Nanobody design against a Weissella copper-binding protein

The target is a copper-binding protein from Weissella, or possibly one domain of it.

Target sequence: MANFKVTMQLDDLSCPSCMIKIQKALTGQPGLSKLNVLFNASKIKLVLDDTANNIENIQNILNHLGYPVQKVTVKE

Starting nanobody: QVQLQESGGGLVQAGGSLRLSCVASGRSTSNYMMVWFRQAPGKERKFVAAIHEDVTVYAESVKGRFTISRDNAKNTVHLQMNSLKPEDTAVYYCHSEDLRTGVDYWGKGTQVTVSS

Here is the predicted structure of the unmutated complex.
């Protein structure tokens, strides 16, 4: 099982409801763990099981919510 | 309308704990987003923690030390603050927002002072 540490940089998060929406959407996704929405840094950190999900799907979810991902950093 | 009243602030030494409460009156806030903000003197108001339904989110500076919770039967939201640091010194505000309408309410705040 491959677990990757993923950091996604967003545009500035301006409201707590944004954090709640992101948290709800990603908590329902398979293969994501240790999800952390960083309000002041406007980043999302998580651990990805790439056999159950992928970066493109997460980005698509965030884009559809109105929170486009500016940069993705992946570490093993 | 909704009125929010914070309580539980005070003076505490670094490393100590406080538990803030926010009681809502006027109508049920069980389906509102409830938020704690804080404002240090001369600084901008900053997000601390939020809860909506069973989903919670935290500012990174407080994650692992603070816990937000709600008691819908008492129309109350709590902020349990552990391992307090002088940097946590601020007026803490309770805020509620109906995510469907955008209508929001603010409490008057409660002072938390953490001494070294």

The site centres on a target helix bearing Pro16, Ser17, Met19, Ile20, Gln23 and Lys24. Around it lie Cys15, Phe39 and Asn40 in loops, and Asn36, Val37, Leu38 and Lys45 in strands. All structures and changes in binding here are computed, not measured. Numbering runs sequentially along each chain, without an antibody scheme. Every replacement is in the binder, and each variant is compared with the parent, the best design so far.

As I read the prediction, Ala59Gln with Leu99Lys is a non-event for binding. In the parent, Ala59 in CDR2 has no steady partner and Leu99 in CDR3 only grazes the target's Ser17, so there is little to lose. The variant cannot be placed reliably on the target, and the starting design remains the parent.

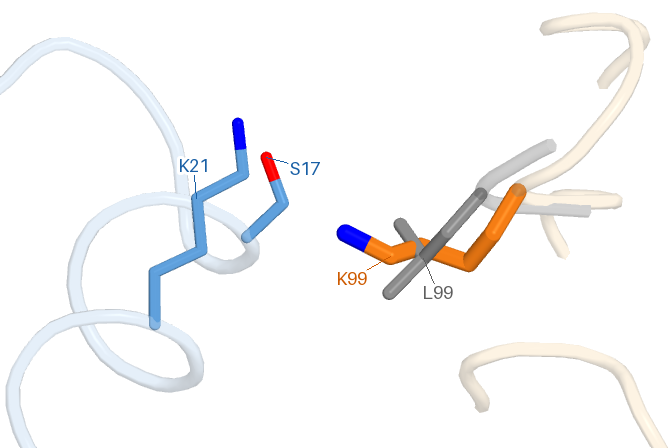
Leu99Lys near the target's Ser17 and Lys21, with the old side chain gray, the new one orange and target residues blue. These views use one predicted model apiece and draw its polar contacts as dashes; the discussion ignores those that don't recur across predictions.

If Met33Asn, Val55Arg and Val57Phe were made, binding would probably be compromised. Met33 in CDR1 rests on the target's Pro16 and Ser17, while the two CDR2 valines cover its helix from Met19 to Lys24. The variant's position is uncertain, but Asn33 gives up a nonpolar surface and Arg55 could bring positive charge near the target's Lys24.

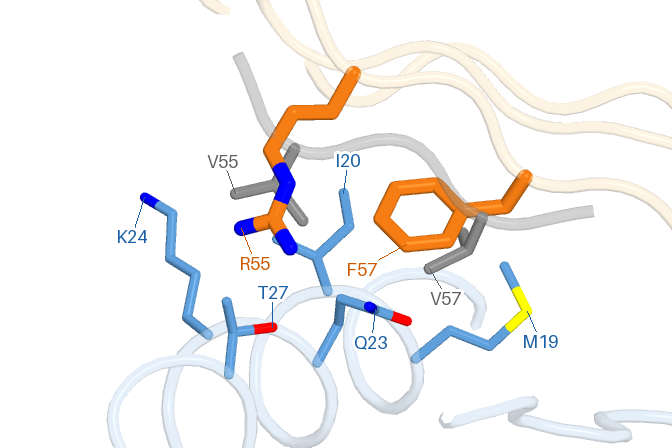
Val57Phe and Val55Arg with the target's Met19, Ile20, Gln23, Lys24 and Thr27.

Against the parent, Val57Trp with Leu99Lys is predicted to bind more strongly. Trp57 keeps the valine's packing on the target's Met19, Ile20 and Gln23 and adds a hydrogen bond to Gln23. An indole suits such a patch, offering both a broad nonpolar face and a donor. Lys99 lands near the like charge of the target's Lys24, which makes tryptophan the likelier contributor, though it is not tested alone.

The pose also shifts. The binder's Phe47 leaves the target's Pro16 and gains a backbone hydrogen bond to its Asn40, and the binder's Glu60 forms a salt bridge with the target's Lys45. On the binder, Met33 loses the target's Ser17 and His52 loses its hydrogen bond to the target's Lys24. This variant becomes the parent.

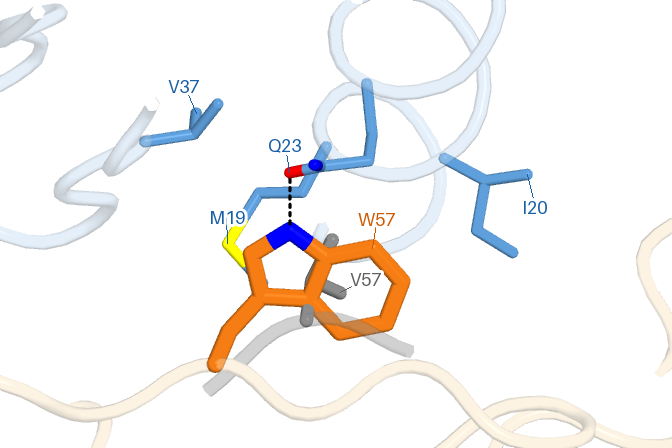
Val57Trp with the target's Met19, Ile20, Gln23 and Val37.

I read Met33Leu, Val35Leu and Trp57Gln as a large predicted loss. The parent's Met33 and Val35 in CDR1 both meet the target's Pro16, and leucines may fit that rigid ring poorly. Gln57 could still hydrogen bond but lacks the indole's surface. No dependable complex emerges to separate these possibilities.

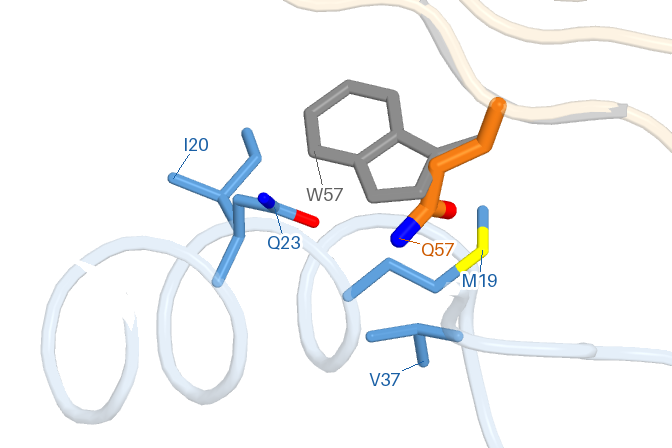
Trp57Gln, with the variant laid onto the earlier design's pose, beside the target's Met19, Ile20, Gln23 and Val37.

Making Val35Ile and Lys99Arg would probably impair binding. Isoleucine adds bulk where Val35 already touches the target's Pro16, and arginine retains the positive charge that sits near the target's Lys24. Crowding is plausible, although the variant's own contacts are unresolved.

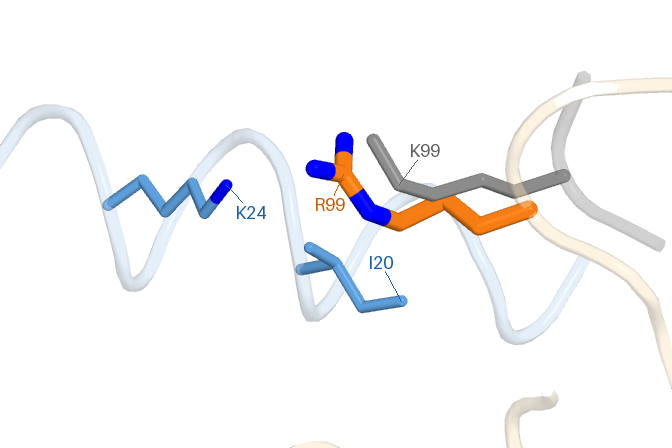
Lys99Arg with the target's Ile20 and Lys24.

Next to the parent, Met33Leu, His52Met and Glu97Gln together come out far weaker in the prediction. Met33 and the CDR2 residue His52 both lie against the target's Ile20, and Glu97 in CDR3 hydrogen bonds to its Ser17. The variant has no convincing pose, so I can only suspect altered packing or the change from a charged acceptor to a neutral amide.

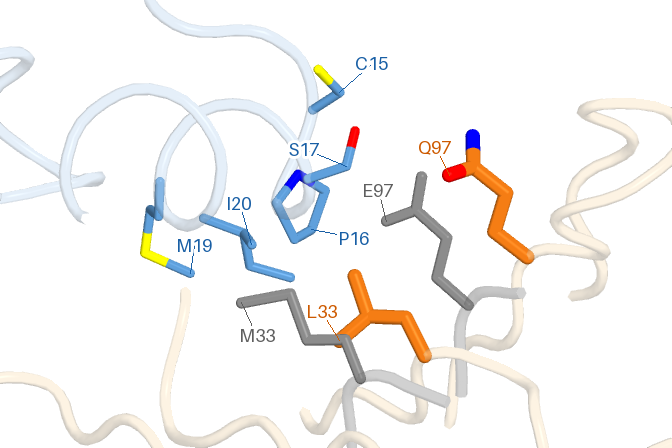
Met33Leu and Glu97Gln with the target's Cys15, Pro16, Ser17, Met19 and Ile20.

To my eye, Trp57Ile with Lys99Ile is a loss for modelled binding. Ile99 removes the like charge near the target's Lys24, but Ile57 is smaller than tryptophan and cannot hydrogen bond to the target's Gln23. Losing the indole may outweigh any electrostatic relief, though the model leaves the variant's placement open.

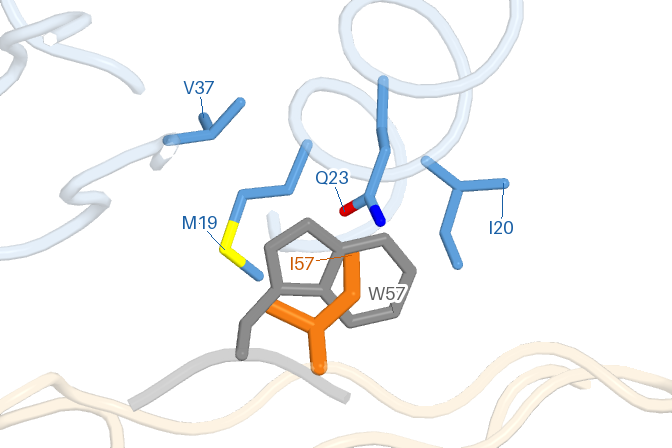
Trp57Ile with the target's Met19, Ile20, Gln23 and Val37.

With Met33His and Val35Leu, binding would be expected to suffer badly. A stiff, polar ring replaces the flexible methionine on the target's Pro16 and Ile20, and a longer side chain replaces the valine on Pro16. No trustworthy pose results, but the outcome fits the idea that this nonpolar contact is sensitive to shape.

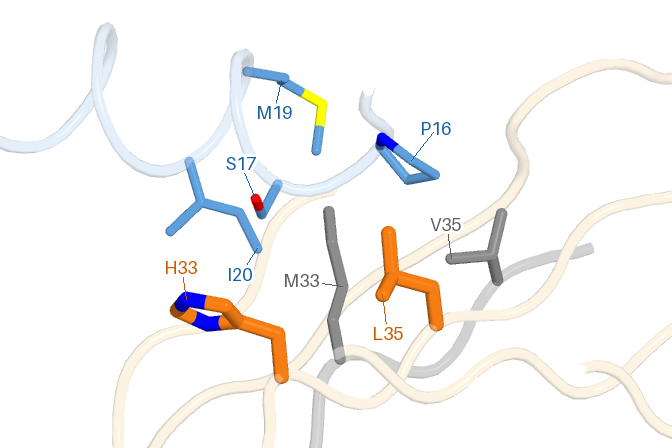
Met33His and Val35Leu with the target's Pro16, Ser17, Met19 and Ile20.

Compared with the parent, His52Trp is stronger in the calculation. Histidine packs only on the target's Ile20, whereas tryptophan reaches Lys24 as well. The larger ring probably helps by covering more of the helix, and a lysine side chain is a good partner for an aromatic face. This single replacement is carried forward.

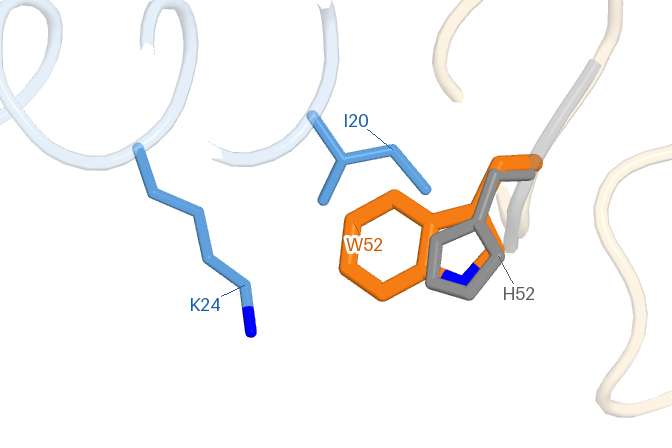
His52Trp with the target's Ile20 and Lys24.

I take Trp52His, His95Gly and Glu97Asp to be a predicted gain. Restoring histidine gives up the packing on the target's Lys24, and CDR3 position 95 has no steady target contact with either residue. Asp97 keeps the glutamate's hydrogen bonds to the target's Ser17, backbone included, and now packs against it too.

Elsewhere, the binder's Met33, Phe37 and Val103 pick up the target's Ser17, Phe39 and Pro16, respectively. Met33 loses a contact with the target's Met19, and the binder's Lys99 is no longer close to the target's Lys24. The shorter acid and the room left by glycine may let CDR3 settle closer, but their effects cannot be separated. All three replacements enter the new parent.

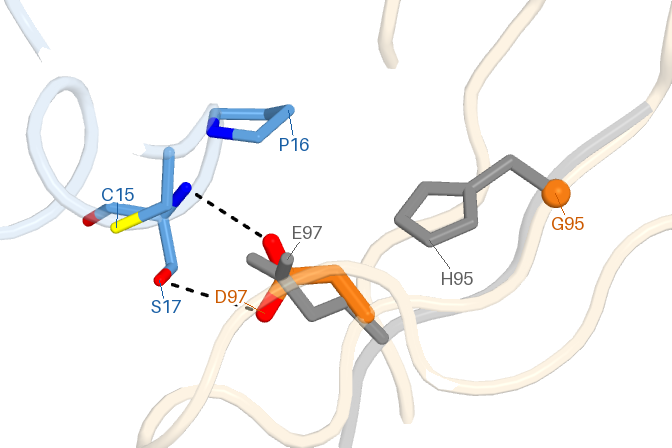
Glu97Asp and His95Gly with the target's Cys15, Pro16 and Ser17.

Were Val35Thr and Asp97Asn introduced, binding would probably be severely compromised. Thr35 still touches the target's Pro16, though with a more polar side chain. Asn97 loses the hydrogen bonds to the target's Ser17 and rests on Pro16 instead, while the binder's Met33 and Val103 lose Ser17 and Pro16, respectively. A carboxylate suits the exposed backbone donors at the start of a helix, so I suspect the lost charge.

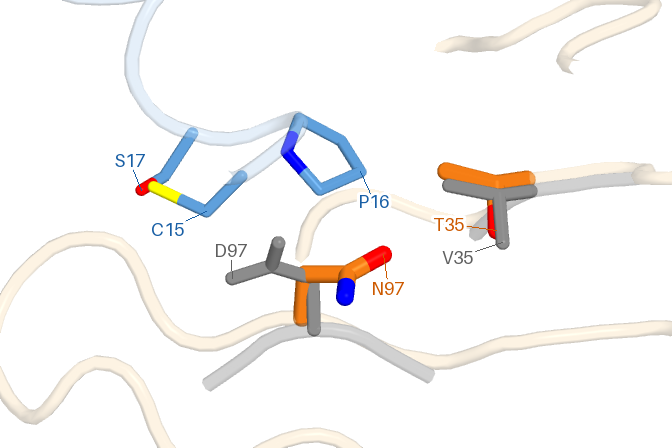
Asp97Asn and Val35Thr with the target's Cys15, Pro16 and Ser17.

Set against the parent, Lys99Phe with Val103Ile is modelled as far weaker. Phe99 packs on the target's Ser17 and Ile20, as Lys99 now does, and Ile103 in CDR3 stays on its Pro16. Farther off, the binder's Val55 leaves the target's Gln23, Glu60 trades its salt bridge with the target's Lys45 for a hydrogen bond to Asn36, and the binder's Lys46 meets the target's Asn40. Extra bulk may nudge the whole interface, but these shifts hardly explain so large a drop.

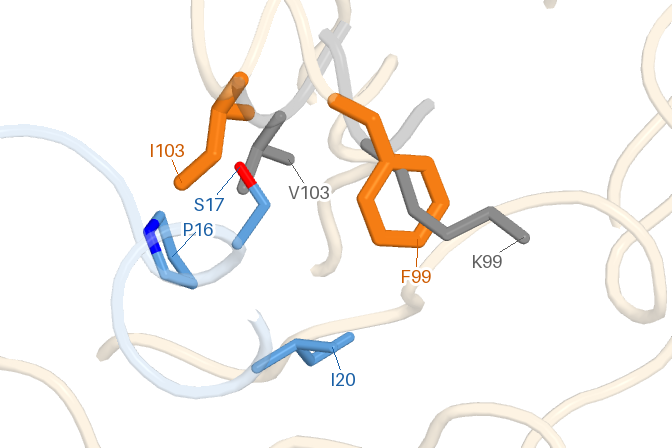
Lys99Phe and Val103Ile with the target's Pro16, Ser17 and Ile20.

The way I see it, Gly102Leu is a computed loss for binding. This CDR3 glycine skims the target's Cys15, and leucine only brushes Ser14 and Cys15. Meanwhile the binder's Asp97 stops packing on the target's Ser17, and Lys99 comes off the target's Ile20. The loop may need glycine's small size or flexibility to seat those neighbours.

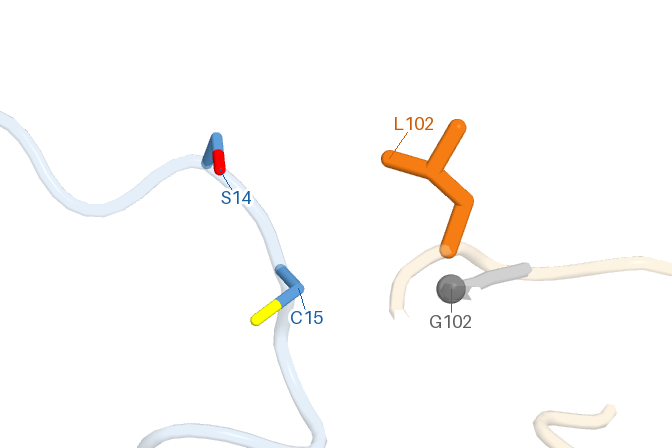
Gly102Leu with the target's Ser14 and Cys15.

If Val55Leu and Ala59Gln were made, binding would probably be improved. Leu55 touches the target's Gln23 more lightly than valine does. Gln59, however, packs on the target's Asn40 and hydrogen bonds to it, where alanine hardly reaches. The binder's Lys46 also meets Asn40, and its Glu53 gains a salt bridge with the target's Lys24. The pairing of amides is the likelier benefit, although Ala59Gln brings no predicted gain alongside Leu99Lys in the starting design. Both replacements are kept.

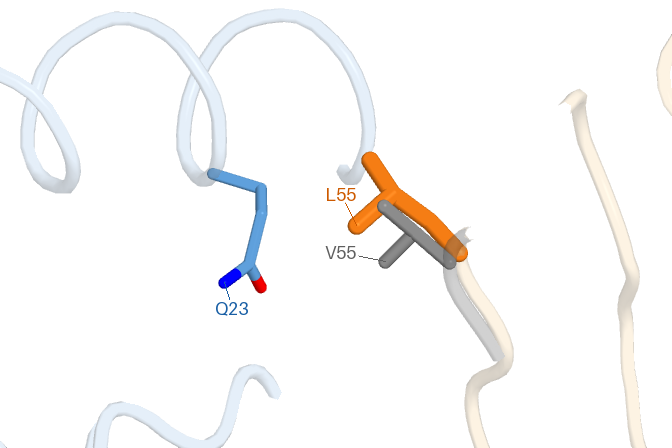
Val55Leu with the target's Gln23.

Relative to the parent, Trp57Phe with Arg100Glu is predicted to be weaker. Phe57 preserves the packing on the target's Met19, Ile20 and Gln23 but not the hydrogen bond, suggesting that the indole offers more than an aromatic ring. In CDR3, Glu100 loses the arginine's faint contact with the target's Ser17, and the binder's Lys99 slips off Ile20, so either replacement could contribute.

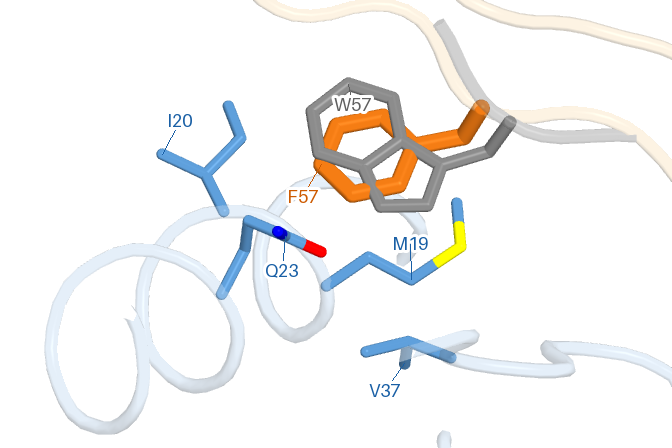
Trp57Phe with the target's Met19, Ile20, Gln23 and Val37.

I read His52Met with Val103Asn as a heavy loss in predicted binding. One removes a ring from the target's Ile20, and the other puts a polar amide where valine meets its Pro16. Both could loosen the packing, but the modelled complex is too uncertain to tell.

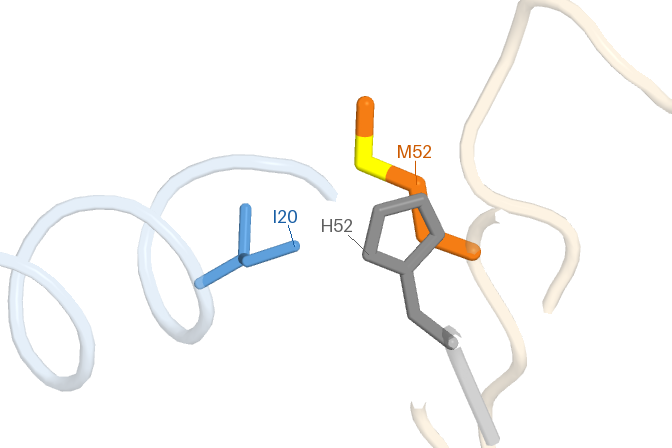
His52Met with the target's Ile20.

Introducing Lys99Met and Arg100Trp would probably weaken binding greatly. Met99 keeps the lysine's packing on the target's Ser17 and Ile20, and Trp100 loses only a glancing contact with Ser17. The contacts do not account for the result, though both replacements remove positive charge from CDR3.

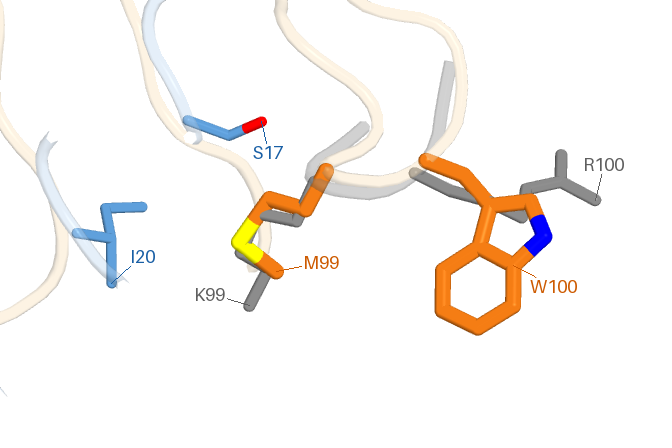
Lys99Met and Arg100Trp with the target's Ser17 and Ile20.

Beside the parent, Ala50His, Tyr58Ile and Gly102Ala together are computed to be far weaker. Ala50 and Tyr58 in CDR2 lightly touch the target's Met19 and Leu38, respectively, and Gly102 skims its Cys15. The variant finds no reliable placement. Histidine and alanine may crowd places that suit smaller residues.

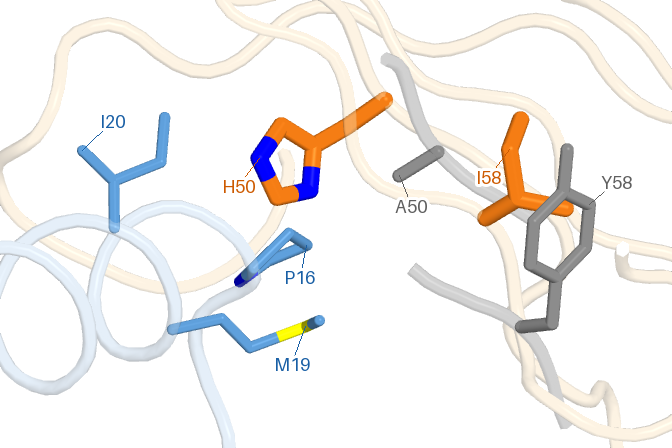
Ala50His and Tyr58Ile with the target's Pro16, Met19 and Ile20.

In my reading, Trp57Leu with Asp97Ser is a large loss for expected binding. The pair removes both the indole that bonds to the target's Gln23 and the carboxylate that holds its Ser17. The resulting pose is uncertain, but smaller side chains plausibly cannot fill these roles.

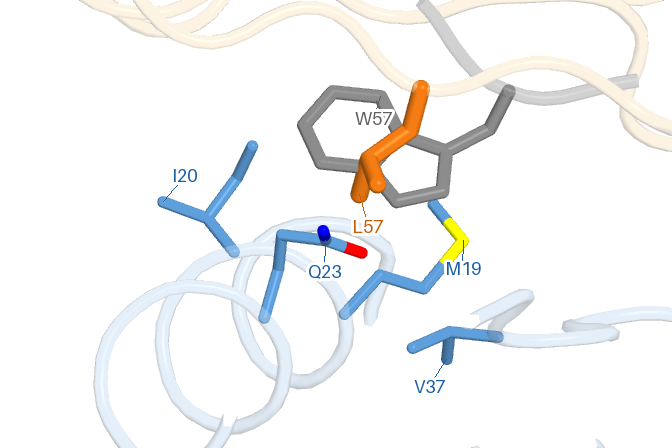
Trp57Leu with the target's Met19, Ile20, Gln23 and Val37.

The best design overall carries Val55Leu, Val57Trp, Ala59Gln, His95Gly, Glu97Asp and Leu99Lys. It is predicted to bind far better than the start, and its interface is modelled with confidence.

Final nanobody: QVQLQESGGGLVQAGGSLRLSCVASGRSTSNYMMVWFRQAPGKERKFVAAIHEDLTWYQESVKGRFTISRDNAKNTVHLQMNSLKPEDTAVYYCGSDDKRTGVDYWGKGTQVTVSS

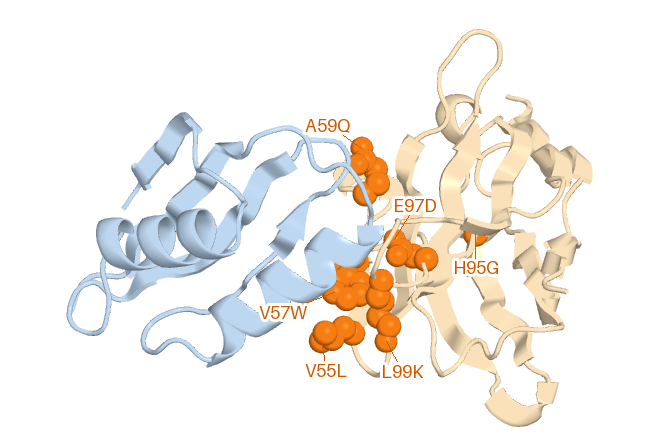
The final complex, with the target pale blue, the binder pale orange and side chains that differ from the start as orange spheres.

The predictions favor close nonpolar packing around the target's Pro16, supplied by the binder's Met33, Val35, Phe37 and Val103, with an acid at binder position 97, preferably aspartate, to hold the target's Ser17. They favor tryptophan at 57 across the target's Met19, Ile20 and Gln23, and a ring at 52 against its Ile20. Tryptophan beats histidine at 52 in the only direct comparison, but is untested alongside Gly95 and Asp97. Toward the edges, the binder's Phe47 and Gln59 engage the target's Asn40, while its Glu53 and Glu60 pair with the target's Lys24 and Lys45.

The predictions argue against extra bulk at binder positions 35 and 102, polar residues facing the target's Pro16, a neutral residue at 97, and giving up Met33, Trp57 or Lys99. Of these cautions, only the one at 102 rests on a replacement made alone, and the rest are inferred from combinations.